User: The target is a DUF2513 domain-containing protein from Gammaproteobacteria. Its site mixes acidic and basic side chains with exposed hydrophobic ones. How can a minibinder cover the greasy parts while compensating charged groups for the water they lose?

Target sequence: MYDIHIEEFYRDCAVVLLQLYQSFPVKSSVFVEDVAGPDNPDEFGLHSPRFQACFGAMLWLESEGYMSFESTLRQEAIEQATLSALGLRLLNHLSDELAEEDNKLPNVEILRIALKNGTSTHLARLMIHLFSEYKNK

Starting binder: MTEEERAQKAEDLRFGIAKIERAAKKLVKKELKKIFRGRGLSTDDVSPNGITMPQIENVDVDFPDVSEDAKKKLREMAAESKELRKQAKELAQ

Predicted starting complex, target first:
Amino acid sequence: MYDIHIEEFYRDCAVVLLQLYQSFPVKSSVFVEDVAGPDNPDEFGLHSPRFQACFGAMLWLESEGYMSFESTLRQEAIEQATLSALGLRLLNHLSDELAEEDNKLPNVEILRIALKNGTSTHLARLMIHLFSEYKNK
Amino acid sequence: MTEEERAQKAEDLRFGIAKIERAAKKLVKKELKKIFRGRGLSTDDVSPNGITMPQIENVDVDFPDVSEDAKKKLREMAAESKELRKQAKELAQ
Repeated sequence: MYDIHIEEFYRDCAVVLLQLYQSFPVKSSVFVEDVAGPDNPDEFGLHSPRFQACFGAMLWLESEGYMSFESTLRQEAIEQATLSALGLRLLNHLSDELAEEDNKLPNVEILRIALKNGTSTHLARLMIHLFSEYKNK
Repeated sequence: MTEEERAQKAEDLRFGIAKIERAAKKLVKKELKKIFRGRGLSTDDVSPNGITMPQIENVDVDFPDVSEDAKKKLREMAAESKELRKQAKELAQ
């Protein structure tokens, strides 16, 4: 079991990657409120810590080489985002050790199932494994 | 106009475009879910590959079964997005 903000980070990464997979290879905008839920900024234009952490996860995915985007919009969205070759490989690869049966699934489908039916801890363990196996050195 | 004012206006236009296009795509998705439910089909996979603005601009051809009320809203959203994109292009010149 991990700290709540760490499990949220991995869940946010999974949701963002799946949205970009759906659009691939067409570049698209990803909105933080579609991942973390709606949030009204305060009188200074500041969003909640949960919302800010989700935006941070998007920046992290780009900095680690899983995706790219052209720009940000008011810390509420990323524009013209798409998966990198590494991100696409992470999602399309068939992992023998993650398969429960002889029917091997691409990692993207395993992630879809985990998001729908799994616990946050299970999803975090899955994302930790995937980022470890598919990373730039 | 100052460079800072120009940069702020450009960001405002991009934000407006992104919000309208997101709303239009969500409206199409909502309409497709209604259609699938009416046919007894699962809605889990509605619009899996992302709806595009060119498809929405051609709503009568690309989404013929969407309600006429929704088509009217989609045409208005597409026209507004196109106008904002024109303003953004002019600002960049």

Expert: The structures and outcomes here are all computed predictions, untested by experiment. The starting binder relies mainly on its first helix. Binder Asp12 pairs with target Arg74, binder Arg14 with target Glu79, and binder Arg22 with target Glu33 and Asp34. Each step makes substitutions in the working design, the best so far, and is judged against it.

User: What do Arg14Leu and Ala18Leu in the first helix do, together with Asn49Gln in a loop?

Expert: The variant comes out far behind in the prediction and is dropped. In the working design, binder Arg14 lies against target Leu73 while pairing with Glu79, binder Ala18 rests on target Phe31, and binder Asn49 only grazes the surface. Leucine cannot form a salt bridge, a plausible cost, but the variant cannot be placed reliably enough to read its contacts.

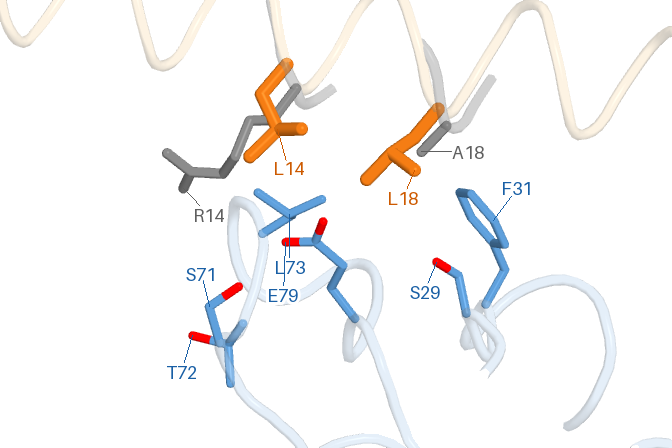
Binder Arg14Leu and Ala18Leu are shown with old side chains in gray, new ones in orange, and target residues including Phe31, Leu73 and Glu79 in blue. These views use one predicted model apiece and draw its polar contacts as dashes; a bond that most other predictions lack is treated as absent in the text.

User: How about Phe15Gln, Lys19Trp and Pro48Gln?

Expert: This is expected to be a weaker binder. Binder Phe15 originally lies against target Arg74 and Glu76, binder Lys19 brushes target Phe31, and the binder's loop residue Pro48 has no lasting contact. Losing the aromatic ring may cost packing, although no dependable arrangement emerges to show it.

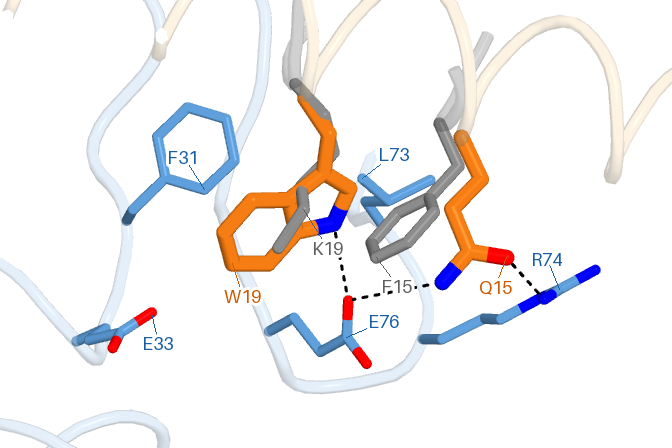
Binder Phe15Gln and Lys19Trp appear with target Phe31, Arg74 and Glu76.

User: What happens with Asp12Arg, Arg14Asn and Pro48Thr?

Expert: They are predicted to destabilize the complex greatly. Binder position 12 now carries the same charge as its former partner, target Arg74, and binder position 14 loses the charge that matches target Glu79. Either could hurt, but the new geometry is uncertain.

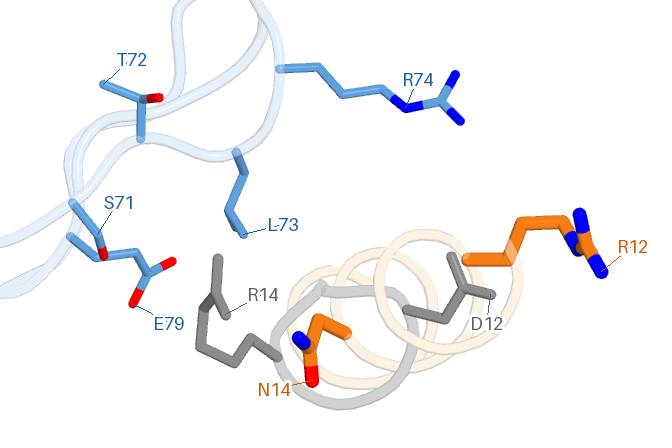
Binder Arg14Asn and Asp12Arg are drawn with target Leu73, Arg74 and Glu79.

User: And Arg14Val with the loop substitution Gly50Ser?

Expert: The pair is expected to reduce affinity sharply, and the binder has no reliable placement. Binder Gly50 only skims target Gln22 beforehand, so suspicion falls more on the valine, which is short, uncharged and unable to pair with target Glu79.

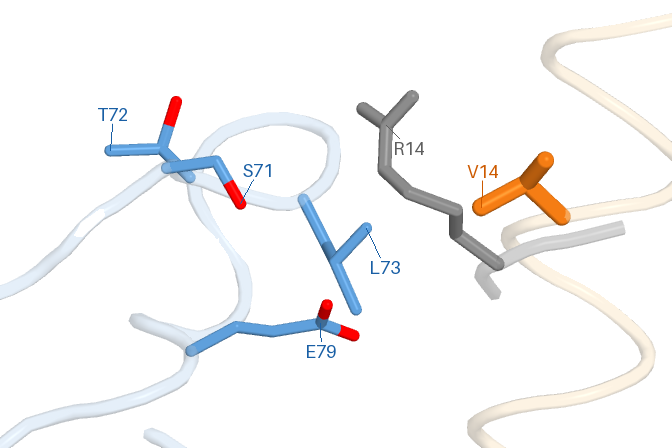
Binder Arg14Val is shown with target Ser71, Thr72, Leu73 and Glu79.

User: What about Asp12Glu, Arg14Met and Asp44Asn?

Expert: This step also lands far behind in the prediction, so the start remains the working design. Binder position 12 stays acidic, but the other substitutions remove charges that pair with target Glu79 and Lys116. Methionine is long and flexible like arginine, hinting that reach alone is insufficient, though the new contacts are unknown.

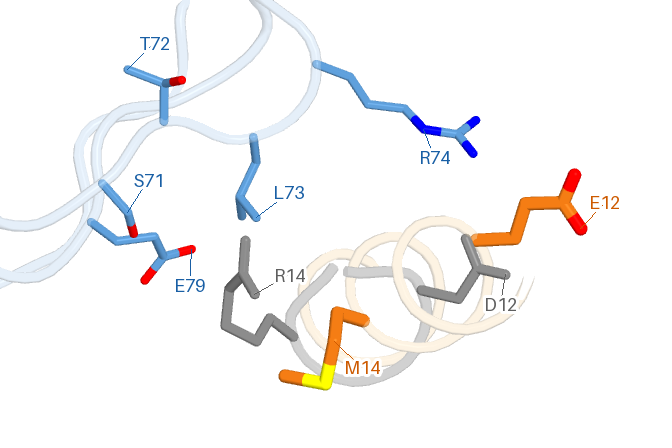
Binder Arg14Met and Asp12Glu appear with target Leu73, Arg74 and Glu79.

User: How does Phe15Tyr fare with Ser81Ala in the third helix?

Expert: It comes out ahead in the prediction, and both substitutions enter the working design. Binder Tyr15 keeps the ring's packing against target Arg74 and Glu76 and adds a hydrogen bond to that glutamate. A hydroxyl suits a ring that ends beside an acidic residue. Binder Arg22 also settles against target Asp34. Binder position 81 has no steady contact before or after, so tyrosine is the likelier contributor, though its effect is not isolated.

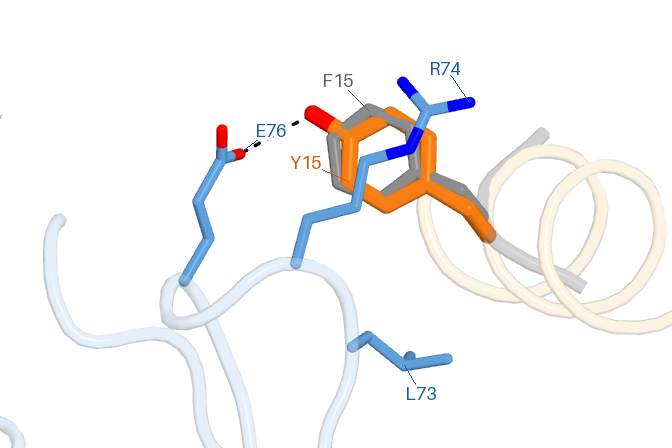
Binder Phe15Tyr is drawn with target Leu73, Arg74 and Glu76.

User: What follows from Arg14Leu with Gly50Tyr?

Expert: The result is expected to be a weaker binder and is set aside. The salt bridge to target Glu79 disappears, and neither Leu14 nor Tyr50 of the binder finds a lasting contact. Despite the nearby target Leu73, a hydrophobic side chain apparently fails to replace the charge pair.

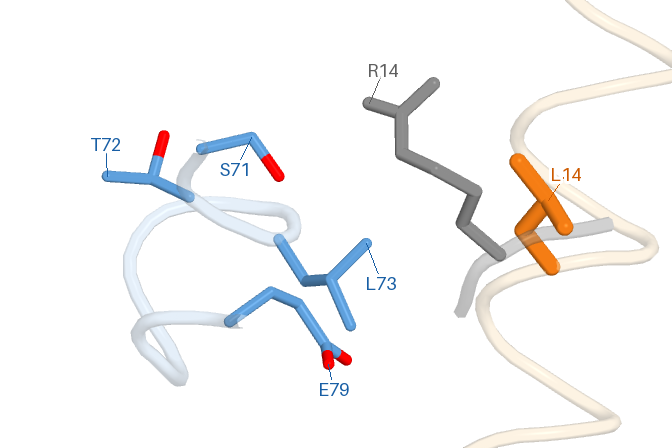
Binder Arg14Leu is shown with target Leu73 and Glu79.

User: Suppose the binder takes Tyr15Leu and, in its own third helix, Glu76Ile?

Expert: The prediction is about level, and the working design stays. Binder Leu15 loses the hydrogen bond but nestles against target Leu73, Arg74 and Glu76. Binder Gln8 and Glu11 gain contacts with target Arg74, while binder Lys19 trades packing on target Phe31 for a salt bridge to target Glu76. These gains may offset the losses. Binder position 76 makes no steady contact in either form.

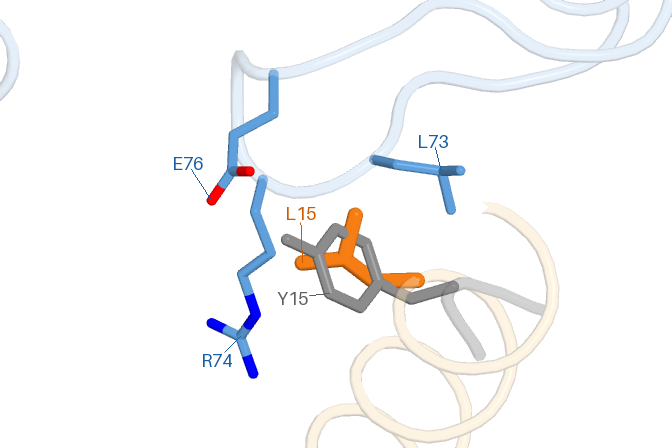
Binder Tyr15Leu appears with target Leu73, Arg74 and Glu76.

User: What do Glu11Trp, Ala18Trp and Arg22Lys do?

Expert: They are predicted to destabilize the complex severely, leaving no trustworthy arrangement. In the working design, binder Glu11 hydrogen-bonds to the backbone of target Arg74, and binder Ala18 and Arg22 sit against target Phe31. The tryptophans may be too bulky, and lysine, though positive, lacks arginine's broad group for spanning target Glu33 and Asp34.

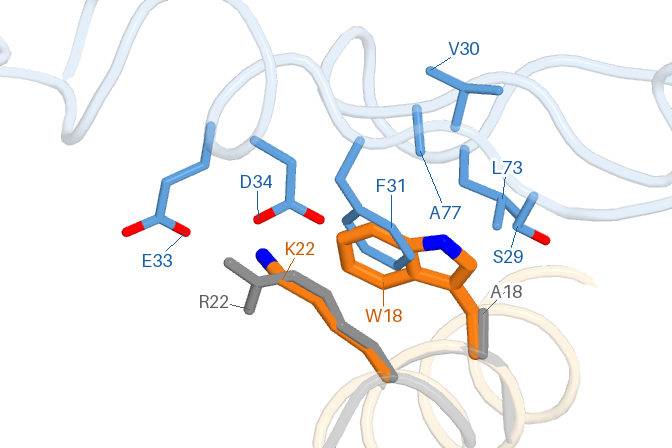
Binder Arg22Lys and Ala18Trp are laid onto the earlier design's pose, with target Phe31, Glu33 and Asp34.

User: And Ile35Val in the first helix with Asn49Glu?

Expert: These are expected to enhance affinity, and both are carried forward. Where binder Asn49 only brushes target Gln22 and Ser23, the longer glutamate lies against target Gln19 and Gln22, whose amides are suitable polar neighbours. Binder Pro54 also gains packing on target Val26. Binder position 35 has no steady contact, so any contribution from it is probably indirect.

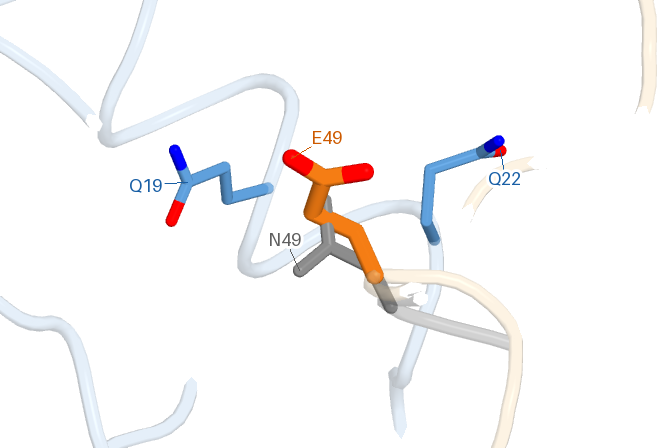
Binder Asn49Glu is drawn with target Gln19 and Gln22.

User: What about Ile17Thr, Asp44Glu and the reversal Glu49Asn?

Expert: This comes out ahead in the prediction and becomes the working design. Binder Asp44 has by now lost steady contact, and glutamate restores the loop's salt bridge to target Lys116, perhaps through its extra reach. Binder Asn49 again only grazes target Gln22, and binder position 17 has no lasting contact either way. The packing of binder Glu49 thus appears dispensable in this combination.

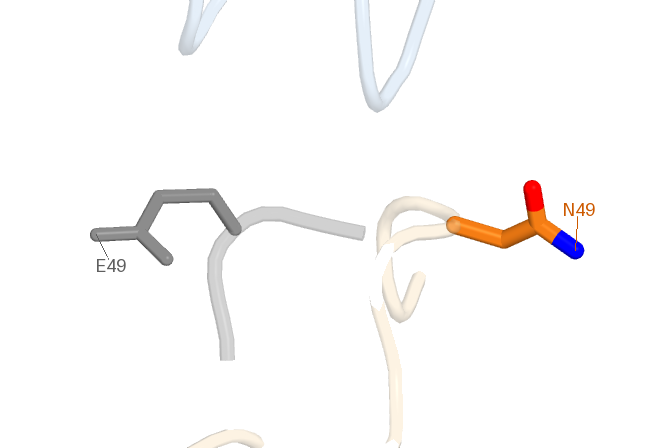
Binder Glu49Asn is shown with the old binder laid onto the new pose and no target residue close enough to draw.

User: How do Asp12His, Tyr15Met and Arg85Lys fare?

Expert: They are expected to reduce affinity and are not kept. Binder His12 merely brushes target Arg74, where aspartate forms a salt bridge. Binder Met15 touches target Leu73 and Arg74 but gives up target Glu76, and binder position 85, in the third helix, loses its faint contact with target Glu79 and Gln80. The missing polar interactions are a likely cause.

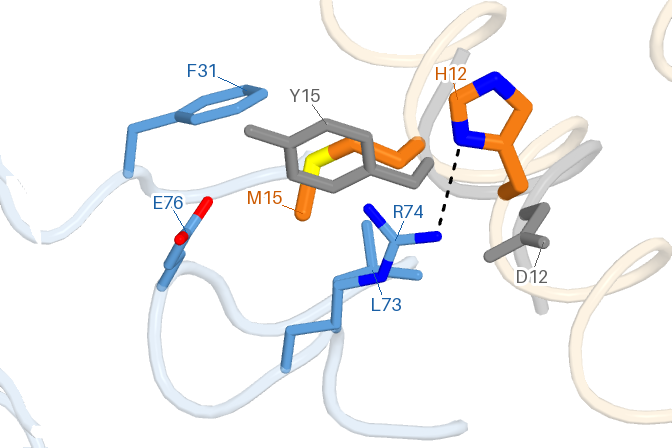
Binder Tyr15Met and Asp12His appear with target Leu73, Arg74 and Glu76.

User: What happens with Arg14Glu and Arg22Gly?

Expert: The variant is expected to be a much weaker binder, and its position on the target is unresolved. An acid replaces the partner of target Glu79, while glycine removes the side chain serving target Phe31, Glu33 and Asp34. Glycine may also loosen the helix.

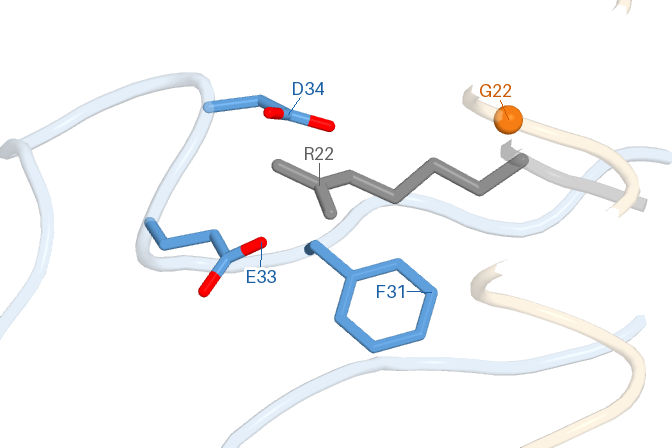
Binder Arg22Gly is drawn with target Phe31, Glu33 and Asp34.

User: And Arg22Glu with Lys25Gly?

Expert: That falls far behind in the prediction. Binder Glu22 still lies against target Phe31 and Asp34, but puts negative charge beside target Glu33 and Asp34, suggesting that packing cannot make up for repulsion. Binder position 25 loses a light touch on target Ser28, and binder Glu11 loses its hydrogen bond. A new salt bridge from binder Lys19 to target Glu33 does not rescue the variant.

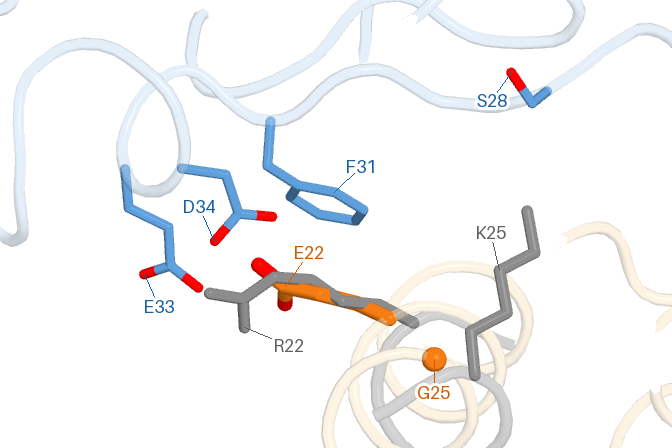
Binder Arg22Glu and Lys25Gly are shown with target Ser28, Phe31, Glu33 and Asp34.

User: What about Glu11Ser and Tyr15Trp, with Pro54Tyr in the second helix?

Expert: Together they are predicted to destabilize the complex greatly. Binder Ser11 loses the hydrogen bond to the target Arg74 backbone and only skims target Leu73. Binder Trp15 spreads onto target Phe31 and Leu73 but lacks tyrosine's hydrogen bond. Binder Tyr54 still meets target Val26, while binder Arg22 loses packing on target Asp34. The added ring surface seems a poor exchange for those interactions.

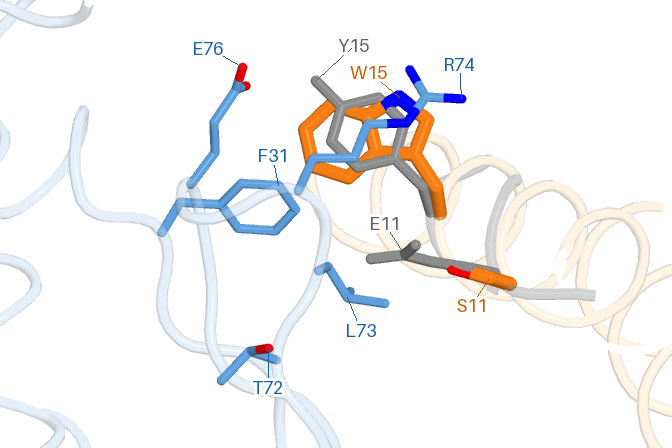
Binder Tyr15Trp and Glu11Ser appear with target Phe31, Leu73, Arg74 and Glu76.

User: How does Tyr15Leu do alongside Pro54Glu?

Expert: It comes out behind in the prediction. Binder Leu15 again keeps the packing without the hydrogen bond, and binder Gln8 and Glu11 again gain contacts with target Arg74. Binder Arg14 shifts its packing from target Glu79 to Leu73, and binder Glu54 loses proline's contact with target Val26. Since the earlier leucine variant is about level, a charge replacing that hydrophobic contact may be the cost, though the backgrounds differ.

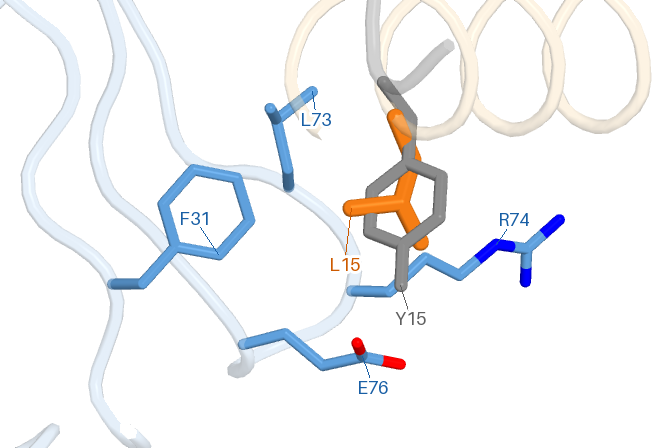
Binder Tyr15Leu is drawn with target Phe31, Leu73, Arg74 and Glu76.

User: Which design is best overall?

Expert: The working design carrying Phe15Tyr, Ile17Thr, Ile35Val, Asp44Glu and Ser81Ala. It comes out far ahead of the start in the prediction, with a confidently modelled interface.

Final binder: MTEEERAQKAEDLRYGTAKIERAAKKLVKKELKKVFRGRGLSTEDVSPNGITMPQIENVDVDFPDVSEDAKKKLREMAAEAKELRKQAKELAQ

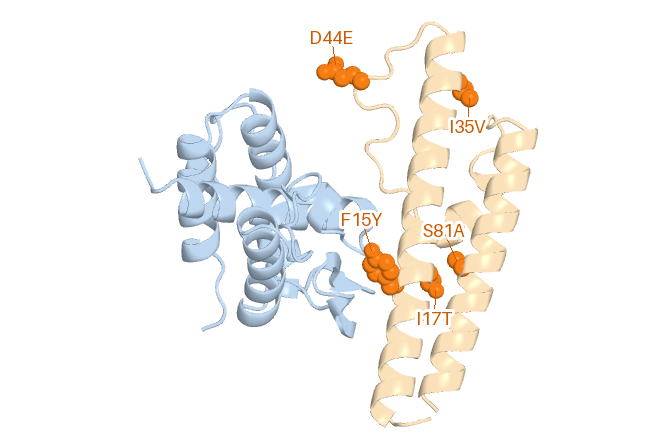
The whole final complex shows the target in pale blue, the binder in pale orange, and side chains that differ from the start as orange spheres.

User: So what does this target want from a binder?

Expert: The predictions favor a first helix with matched charges: binder Asp12 for target Arg74, binder Arg14 for target Glu79, binder Arg22 for target Glu33 and Asp34, and binder Lys26 for that same aspartate. They also favor hydrogen bonds from binder Glu11 to the target Arg74 backbone and from binder Tyr15 to target Glu76, although leucine at position 15 is tolerated in one setting.

Around these, the binder's small Ala18 and its Lys19 cover target Phe31, binder Thr52 and Pro54 meet target Val26, and the acidic binder Glu44 reaches target Lys116.

The predictions disfavor replacing binder Arg14 or Arg22, putting like charges together, and adding tryptophans along the first helix. Because every step combines substitutions, these preferences are inferred from patterns, the most consistent being that every variant lacking either arginine comes out behind.